The target is the Calx-beta domain-containing protein of Nostoc sp. 'Peltigera malacea cyanobiont' DB3992.

Target sequence: MTDSLGVATITNDDAPPTISIADVLVKEGTTGMTTNANFVVTLSNEFYQRVIVNYSTSDGTAKESDSDYNFGLGTIIFDYGETSKVISIGVRGDNKVEPNETFFVNIYGAANATFNNNQGVGTIKNDD

Starting minibinder sequence: QYLKFRMRLNGRDFEMPLNFDPSDWTLEEADVFADTLREYFRHFFRKNGLSPDDVTDEDVAEAKAAFRRMVEERKRQ

A model of the two together, with the target as the first chain:
């Protein structure tokens, strides 16, 4: 009322964001070394509420049981104004000539956001 | 300073450090995090030479309730 030279309102008109995860191509490191596959997770826009999203890895042709990549499980938290986070998954090198292998990072369960996509594909490139 | 989530699971102590402080989380946010607990438990069983299929729905439900209670208690501090 007292501010009504025209109604001035302060509104948060950001729509709830959507969450995306990118695919990653990573070169297998030298034998016994771990190299990181860095999956970028992004929001379509910033939001006043915290955005929380869970992730876990799963096997493709690369297998956790074969130590091709490290198991990942966790929760990403976007605080106010943040729109980009990284999930780092360790990838293990060996001396063997192998075909390119894949594993997945799955994002699931979200607070204050919805999903654009829910799976990032990690490709382990063997270019010895 | 360090926050940890703890409970008994299959006669063993399960604990995990939290890399966040849930003191100002809503219950919706807490429930979303708690959806990870089945996979944390399955991984814990695997690492300890137990079958991940032995994680029961009852264990998971109790863990979710325990985490929610921990969040509620932290809000009073």
């Amino acid at each position: 009322m007292t501010d009504s030279l025209g109604v001035a309102t302060i509104t948060n008109d950001d729509a709830p964001p959507t969450i995306s995860i990118a695919d990653v191509l990573v070169k297998e490191g030298t034998t016994g070394m771990t190299t990181n596959a860095n999956f970028v997770v992004t929001l379509s826009n910033e939001f006043y509420q915290r955005v929380i999203v869970n992730y876990s890895t799963s096997d493709g042709t690369a297998k956790e049981s074969d130590s091709d990549y490290n198991f990942g499980l966790g929760t990403i938290i976007f605080d106010y104004g943040e729109t980009s986070k990284v999930i780092s998954i360790g990838v293990r090198g060996d001396n063997k000539v192998e075909p390119n292998e894949t594993f997945f990072v799955n994002i699931y369960g979200a607070a204050n956001a919805t999903f654009n996509n829910n799976q990032g594909v990690g490709t382990i490139k063997n270019d010895d | 300073q360090y926050l940890k989530f703890r409970m008994r699971l299959n006669g063993r102590d399960f604990e995990m450090p939290l890399n966040f402080d849930p003191s100002d989380w809503t219950l919706e946010e807490a429930d979303v995090f708690a959806d990870t607990l089945r996979e944390y438990f399955r991984h814990f069983f695997r690492k300890n030479g137990l079958s991940p299929d032995d994680v029961t729905d009852e264990d998971v439900a109790e863990a979710k309730a325990a985490f929610r209670r921990m969040v509620e208690e932290r809000k009073r501090q």

All structures and binding outcomes here are computed predictions, not measurements.

## Step 1

The starting design is the first template, and it receives F20W+E29F+Y40W. Binder F20 rests on target I77, and binder Y40 on target L73. Binder E29 lies against the target's R50 and I52, forming a salt bridge with R50 and a hydrogen bond with N112.

Predicted affinity is lower, so the template stays. W40 keeps L73 and F29 reaches target I52, T75 and I77, but W20 has no steady contact and binder W25 loses R50, I52 and I77. Binder E28 picks up I52 and N112, and V32 gains I52. These gains probably cannot repay the lost salt bridge and loop contacts.

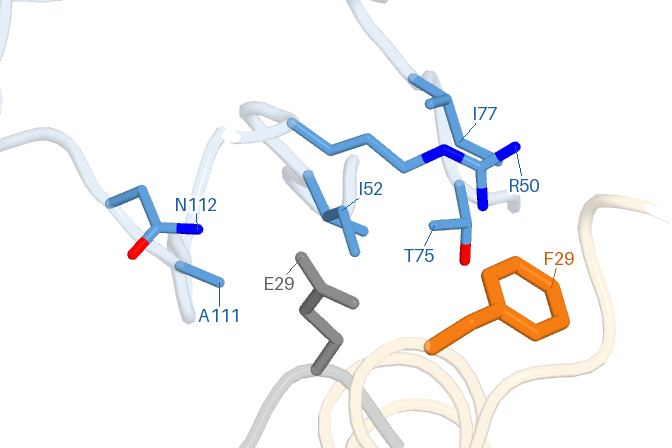
E29F near target R50, I52, T75, I77 and N112, with the old side chain gray, the new one orange and target residues blue. The close-ups each come from a single predicted structure, whose polar contacts are dashed; the text counts only contacts that most of the models share.

## Step 2

The mutations E28I+F33H+E39Q all fall in the binder's first helix. E28 grazes target A111 and N112, F33 lies on target T75, and E39 on target L73.

Computed binding goes down sharply, and the set is dropped. No reliable complex emerges, so there are no new contacts to read. A more polar histidine may cover T75 less well than phenylalanine, but the three effects cannot be separated.

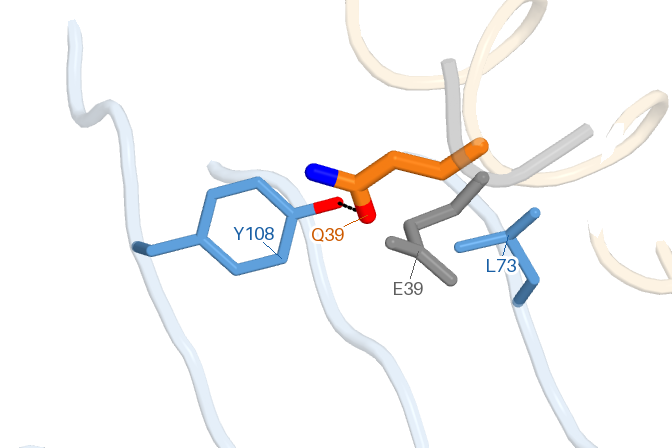
E39Q with target L73 and Y108.

## Step 3

Next comes V32A+Y40F+H43N. Binder V32 sits against target A110 and A111 and makes a backbone hydrogen bond to target N54. Y40 touches the target's L73, and H43 its F71.

The variant is rejected with much lower predicted affinity. F40 keeps L73 and N43 hydrogen-bonds to target Y108, but A32 makes no steady contact and binder E39 leaves L73. Alanine may be too small to seat the helix, which could explain why even the backbone bond disappears.

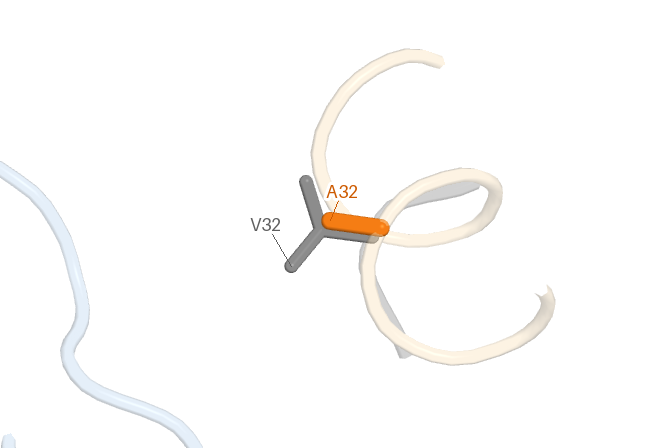
V32A, with the old binder laid onto the new pose and no target residue close enough to draw.

## Step 4

F20T+V32N+T36S+E39W alters the binder's contacts with target I77 (from F20), A110, A111 and N54 (from V32), N54 again (from T36) and L73 (from E39).

A large fall in computed binding leaves the template unchanged. The model cannot place this binder with confidence. Making both F20 and V32 polar plausibly weakens their hydrophobic packing, though the other mutations may contribute.

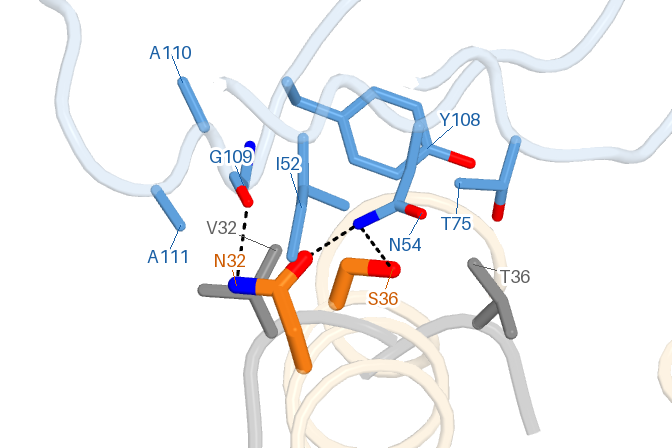
V32N and T36S among target I52, N54, T75 and Y108 to A111.

## Step 5

In F20Y+W25N+E28D, the central mutation replaces a binder loop tryptophan that spans target R50, I52 and I77. F20 also meets I77, while E28 only brushes target A111 and N112.

Predicted affinity is far lower, and nothing is kept. The binding geometry is uncertain. W25N is the natural suspect, because a small amide cannot cover two isoleucines and an arginine as a broad indole ring can.

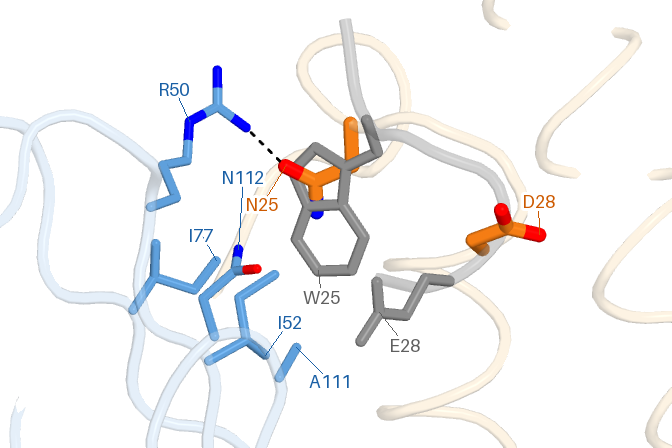
W25N and E28D with target R50, I52, I77, A111 and N112.

## Step 6

This step tests L18M+T36M+E39R+S51D. Binder L18 and S51 have no steady target partners, while T36 touches target N54 and E39 touches target L73.

Computed binding is about unchanged, and the template remains. M18 and D51 also lack steady contacts. M36 trades N54 for target L73 and G74, while R39 lies along L73 and Y108 and hydrogen-bonds to target S56. Position 39 apparently tolerates a charge reversal in this combination, but new contacts need not bring a net gain.

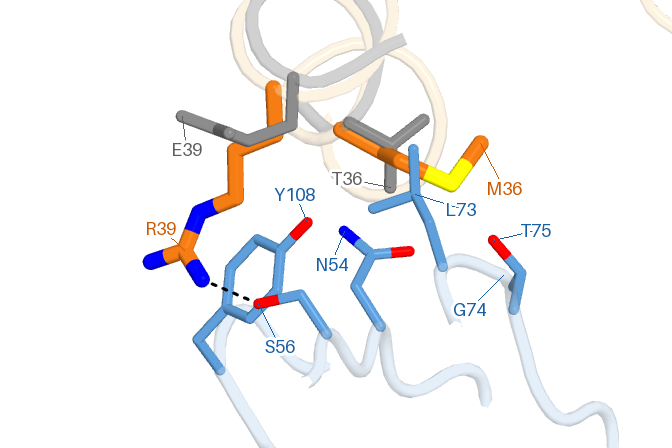
T36M and E39R with target N54, S56, L73, G74 and Y108.

## Step 7

F20V+E29Q+V32S changes the binder's phenylalanine on target I77, the glutamate paired with target R50, and the valine over target A110 and A111.

Computed binding goes down steeply, and the variant is discarded. It has no dependable docked arrangement. Glutamine keeps glutamate's length but cannot form a salt bridge, and the other mutations remove hydrophobic surface, so several losses may add up.

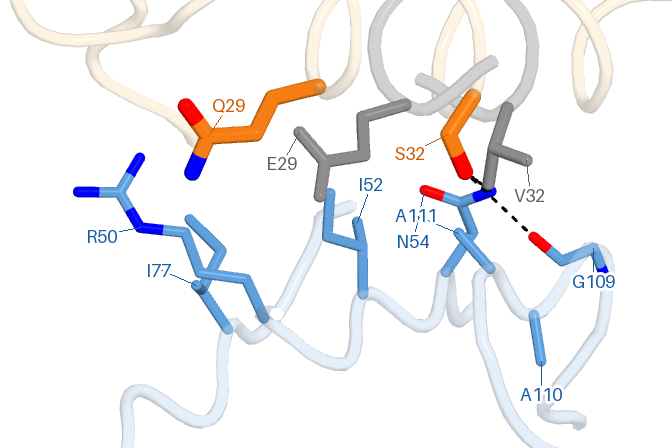
V32S and E29Q near target R50, I52, N54, A110 and A111.

## Step 8

The next set is D13P+E28A+D35E+T36S. Binder D13, in the second strand, has no steady target contact. E28 skims target A111 and N112, D35 skims target N54 and Y108, and T36 rests on N54.

Predicted affinity is higher, and this variant becomes the template. P13 and A28 make no steady contacts, E35 lightly touches target N54, Y108 and G109, and S36 keeps N54. Binder V32 now reaches target I52 too. Trimming side chains near V32 may let the helix settle, and alanine favors helices, but no single mutation can take the credit.

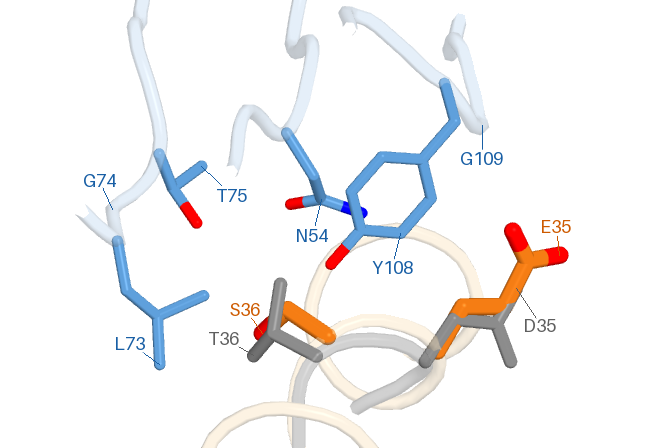
T36S and D35E with target N54, T75, Y108 and G109.

## Step 9

The new template receives V32T+E39V+Y40Q. Its V32 contacts target I52, G109, A110 and A111, with the backbone bond to N54. E39 and Y40 both lean on target L73.

Computed binding goes down, so the mutations are not kept. T32 retains all of valine's partners except G109, and V39 and Q40 still touch L73. Binder E29 loses a contact with target A111. Threonine matches valine's shape, which may preserve the pose, but T32 and Q40 probably suit these nonpolar partners less well.

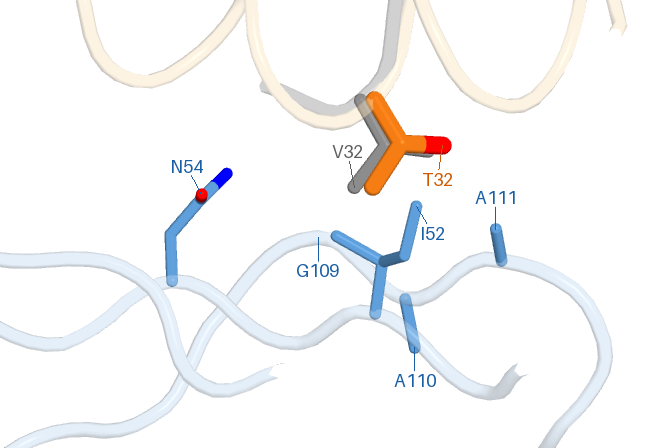
V32T with target I52, N54, G109, A110 and A111.

## Step 10

E29Q+V32A+F33E+Y40H runs along the binder helix. The original residues hold, respectively, the target's R50 and N112, its patch around A110, its T75 and its L73.

Here predicted affinity is much lower, and the template stands. No trustworthy pose is found. Removing the salt bridge, shrinking the valine and putting a charge against T75 could each be costly.

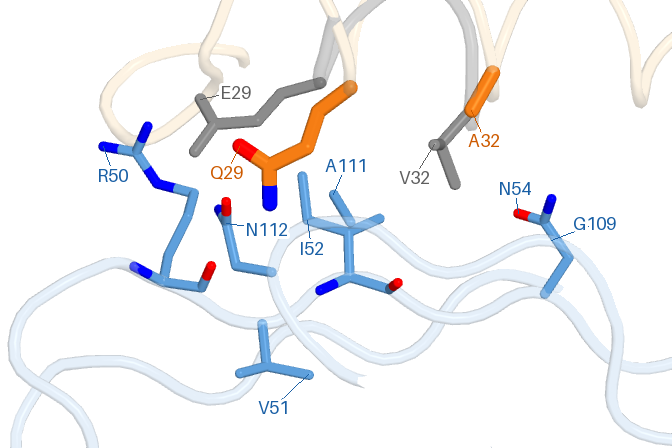
V32A and E29Q laid onto the earlier design's pose, near target R50, I52, N54, A111 and N112.

## Step 11

With V32R+S36T+E39Y, the binder changes its valine over target I52 and G109 to A111, its serine on target N54, and its glutamate on target L73.

The set is abandoned after a large drop in computed binding. The complex cannot be modelled reliably. T36 was compatible with the starting pose, so suspicion falls more on R32, a long, charged residue in a snug, nonpolar spot. Y39 is not ruled out.

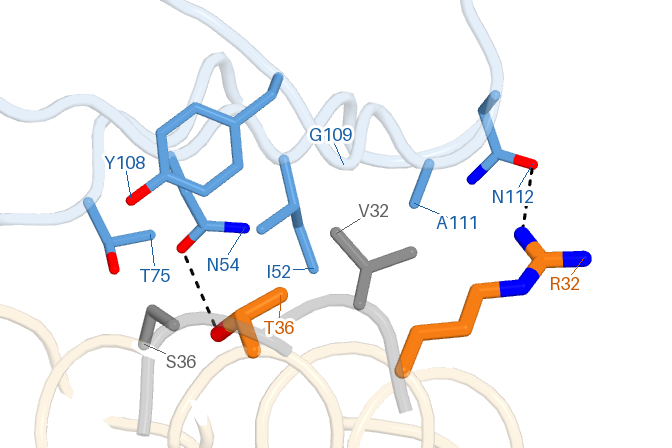
V32R and S36T with target I52, N54, Y108, G109 and A111.

## Step 12

W25V+F33L+E35K+Y40F replaces three aromatic binder residues: W25 on target R50, I52 and I77, F33 on target T75, and Y40 on target L73. E35 only grazes target N54, Y108 and G109.

Predicted affinity is lower by a wide margin, and the template is retained. L33 touches I52 and T75, K35 and F40 keep their predecessors' partners, and binder N19 hydrogen-bonds to the T75 backbone. However, V25 merely brushes R50, binder E29 loses target A111 and N112, and V32 loses I52. Losing the tryptophan's broad cover probably loosens this end of the interface.

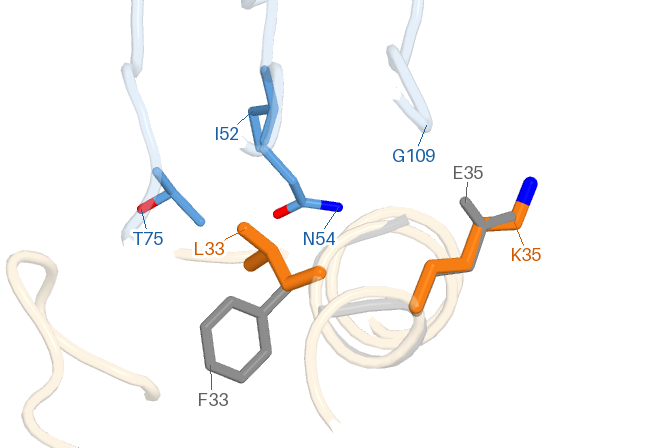
F33L and E35K with target I52, N54, T75 and G109.

## Step 13

Now the mutations are D24Q+V32T+E35D. Binder D24 forms a salt bridge from its loop to target R50. V32 occupies the patch around target A110, and E35 has only glancing contacts nearby.

Computed binding goes down greatly, and none of these carries forward. The pose is unresolved. T32 allowed a pose in step 9 and D35 was in the starting design, which points indirectly to the lost D24 salt bridge.

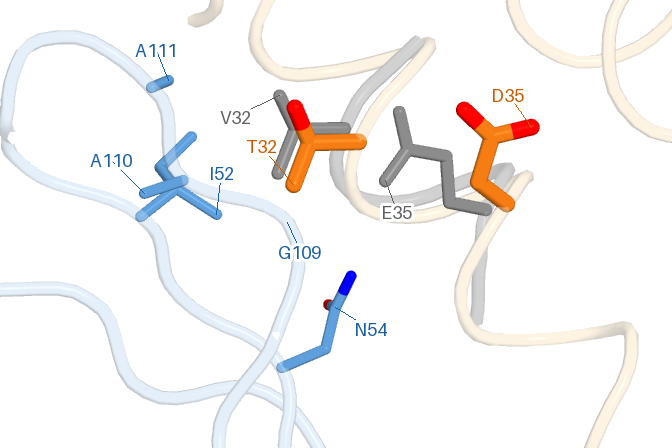
V32T and E35D laid onto the earlier design's pose, with target I52, N54 and G109 to A111.

## Step 14

Of the binder positions in E29G+E35D+R46Q, E29 is the most engaged, touching target R50, I52, A111 and N112. E35 skims the surface near target N54, and R46 has no steady partner.

Much lower predicted affinity rules the variant out. No convincing complex forms in the model. E29G is the likeliest cause, since glycine removes every side-chain interaction and also tends to destabilize helices.

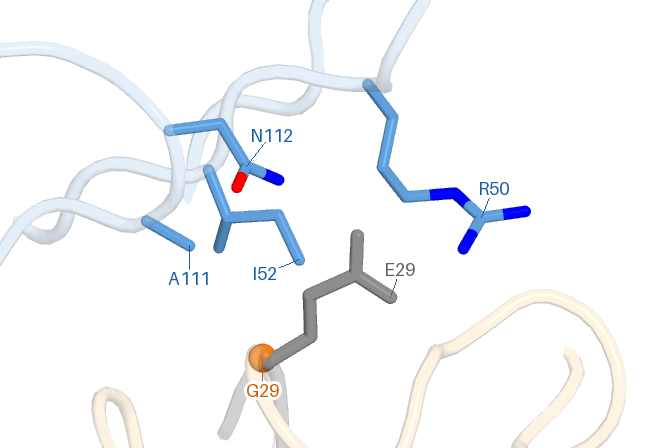
E29G laid onto the earlier design's pose, with target R50, I52, A111 and N112.

## Step 15

Q1D+F45Y+S51N changes the binder's first residue, a helix position and a loop position. None is in steady contact with the target.

Computed binding goes up, making this the new template. The replacements make no steady contacts either, and binder V32 loses target I52. The contacts do not explain the gain, which might come indirectly through the binder's own fold.

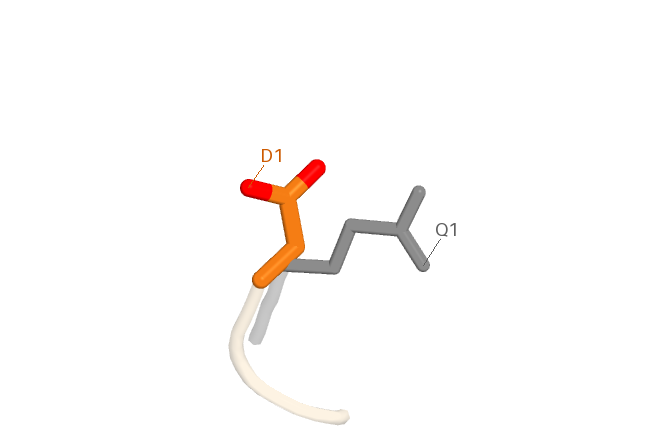
Q1D, with no target residue close enough to draw.

## Step 16

This template receives F20I+E29K+E35N+S36D. Binder F20 meets target I77, E29 pairs with target R50, E35 brushes target N54 and Y108, and S36 rests on N54.

Predicted affinity is far lower, so the template holds. The model offers no secure placement. Lysine would put a positive charge beside R50, plausibly turning attraction into repulsion, although the other mutations may add to the loss.

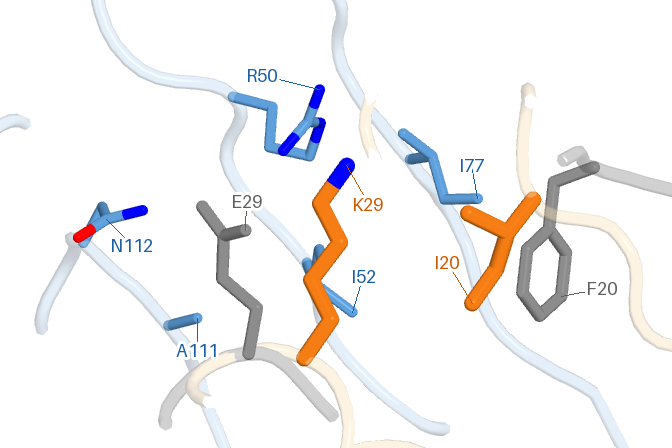
E29K and F20I laid onto the earlier design's pose, with target R50, I52, I77 and N112.

## Step 17

In F20M+E29N+E39L+Y40W, the binder's F20 starts on target I77, E29 on target R50, I52, A111 and N112, and both E39 and Y40 on target L73.

Computed binding goes down heavily, and the set is put aside. Its docking is uncertain. Asparagine is shorter than glutamate and uncharged, and hydrophobic replacements elsewhere apparently do not make up for it.

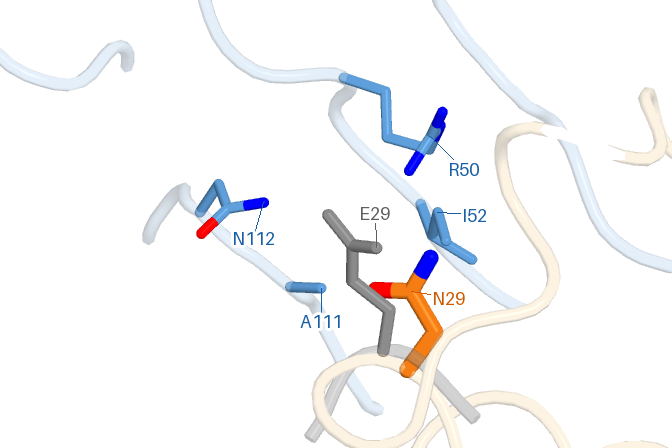
E29N laid onto the earlier design's pose, with target R50, I52, A111 and N112.

## Step 18

E29S+S36Y+Y40F+H43F changes binder residues that contact target R50 and N112 (E29), N54 (S36), L73 (Y40) and F71 (H43).

The template stays, as predicted affinity is much lower. No credible pose results. F40 kept its L73 contact in earlier variants, so likelier causes are serine's lack of reach and charge, or crowding from tyrosine at position 36.

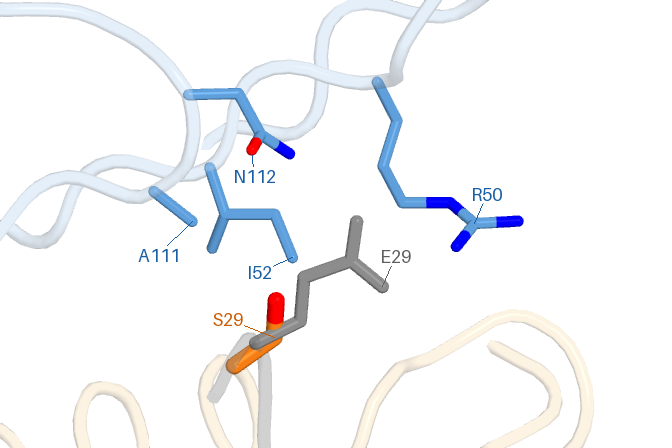
E29S laid onto the earlier design's pose, with target R50, I52, A111 and N112.

## What the target wants

The best design is the template from step 15, carrying Q1D+D13P+E28A+D35E+T36S+F45Y+S51N. Its predicted affinity is higher than the starting design's, and its interface is modelled with confidence.

Final sequence: DYLKFRMRLNGRPFEMPLNFDPSDWTLAEADVFAESLREYFRHFYRKNGLNPDDVTDEDVAEAKAAFRRMVEERKRQ

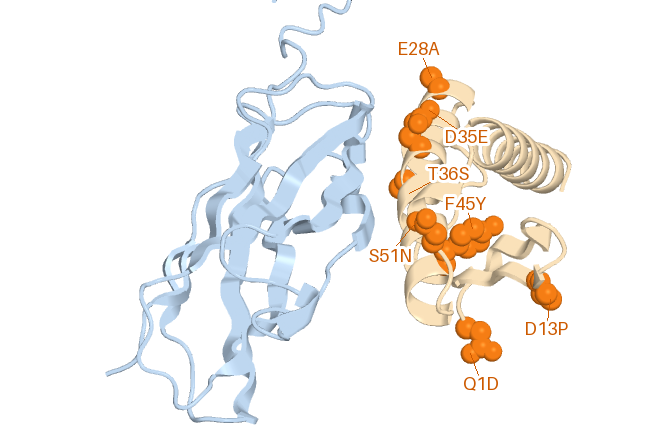
The whole final complex, with the target pale blue, the binder pale orange and side chains that differ from the start as orange spheres.

The predictions favor a helix and its preceding loop laid across the target's exposed strands. Because mutations always came in groups, the preferences at single positions are inferences.

Target R50 appears to want acidic partners, supplied by binder D24 and E29, with E29 also hydrogen-bonding to target N112. Target I52 and I77 favor broad hydrophobic cover from binder W25, helped by F20 on I77. Binder position 32 favors valine, compact and nonpolar, against target G109 to A111, with its backbone bonded to target N54.

Further along the binder helix, the favored design has F33 on target T75, a small S36 on N54, E39 and Y40 on L73, and H43 on F71. Positions 36 and 39 show some latitude, since methionine and arginine together leave computed binding about level.

The predictions argue against removing the charges facing R50, shrinking W25, or making position 32 smaller, polar or charged. Both gains come from sets that leave these anchors in place and change the rim of the interface or positions away from it.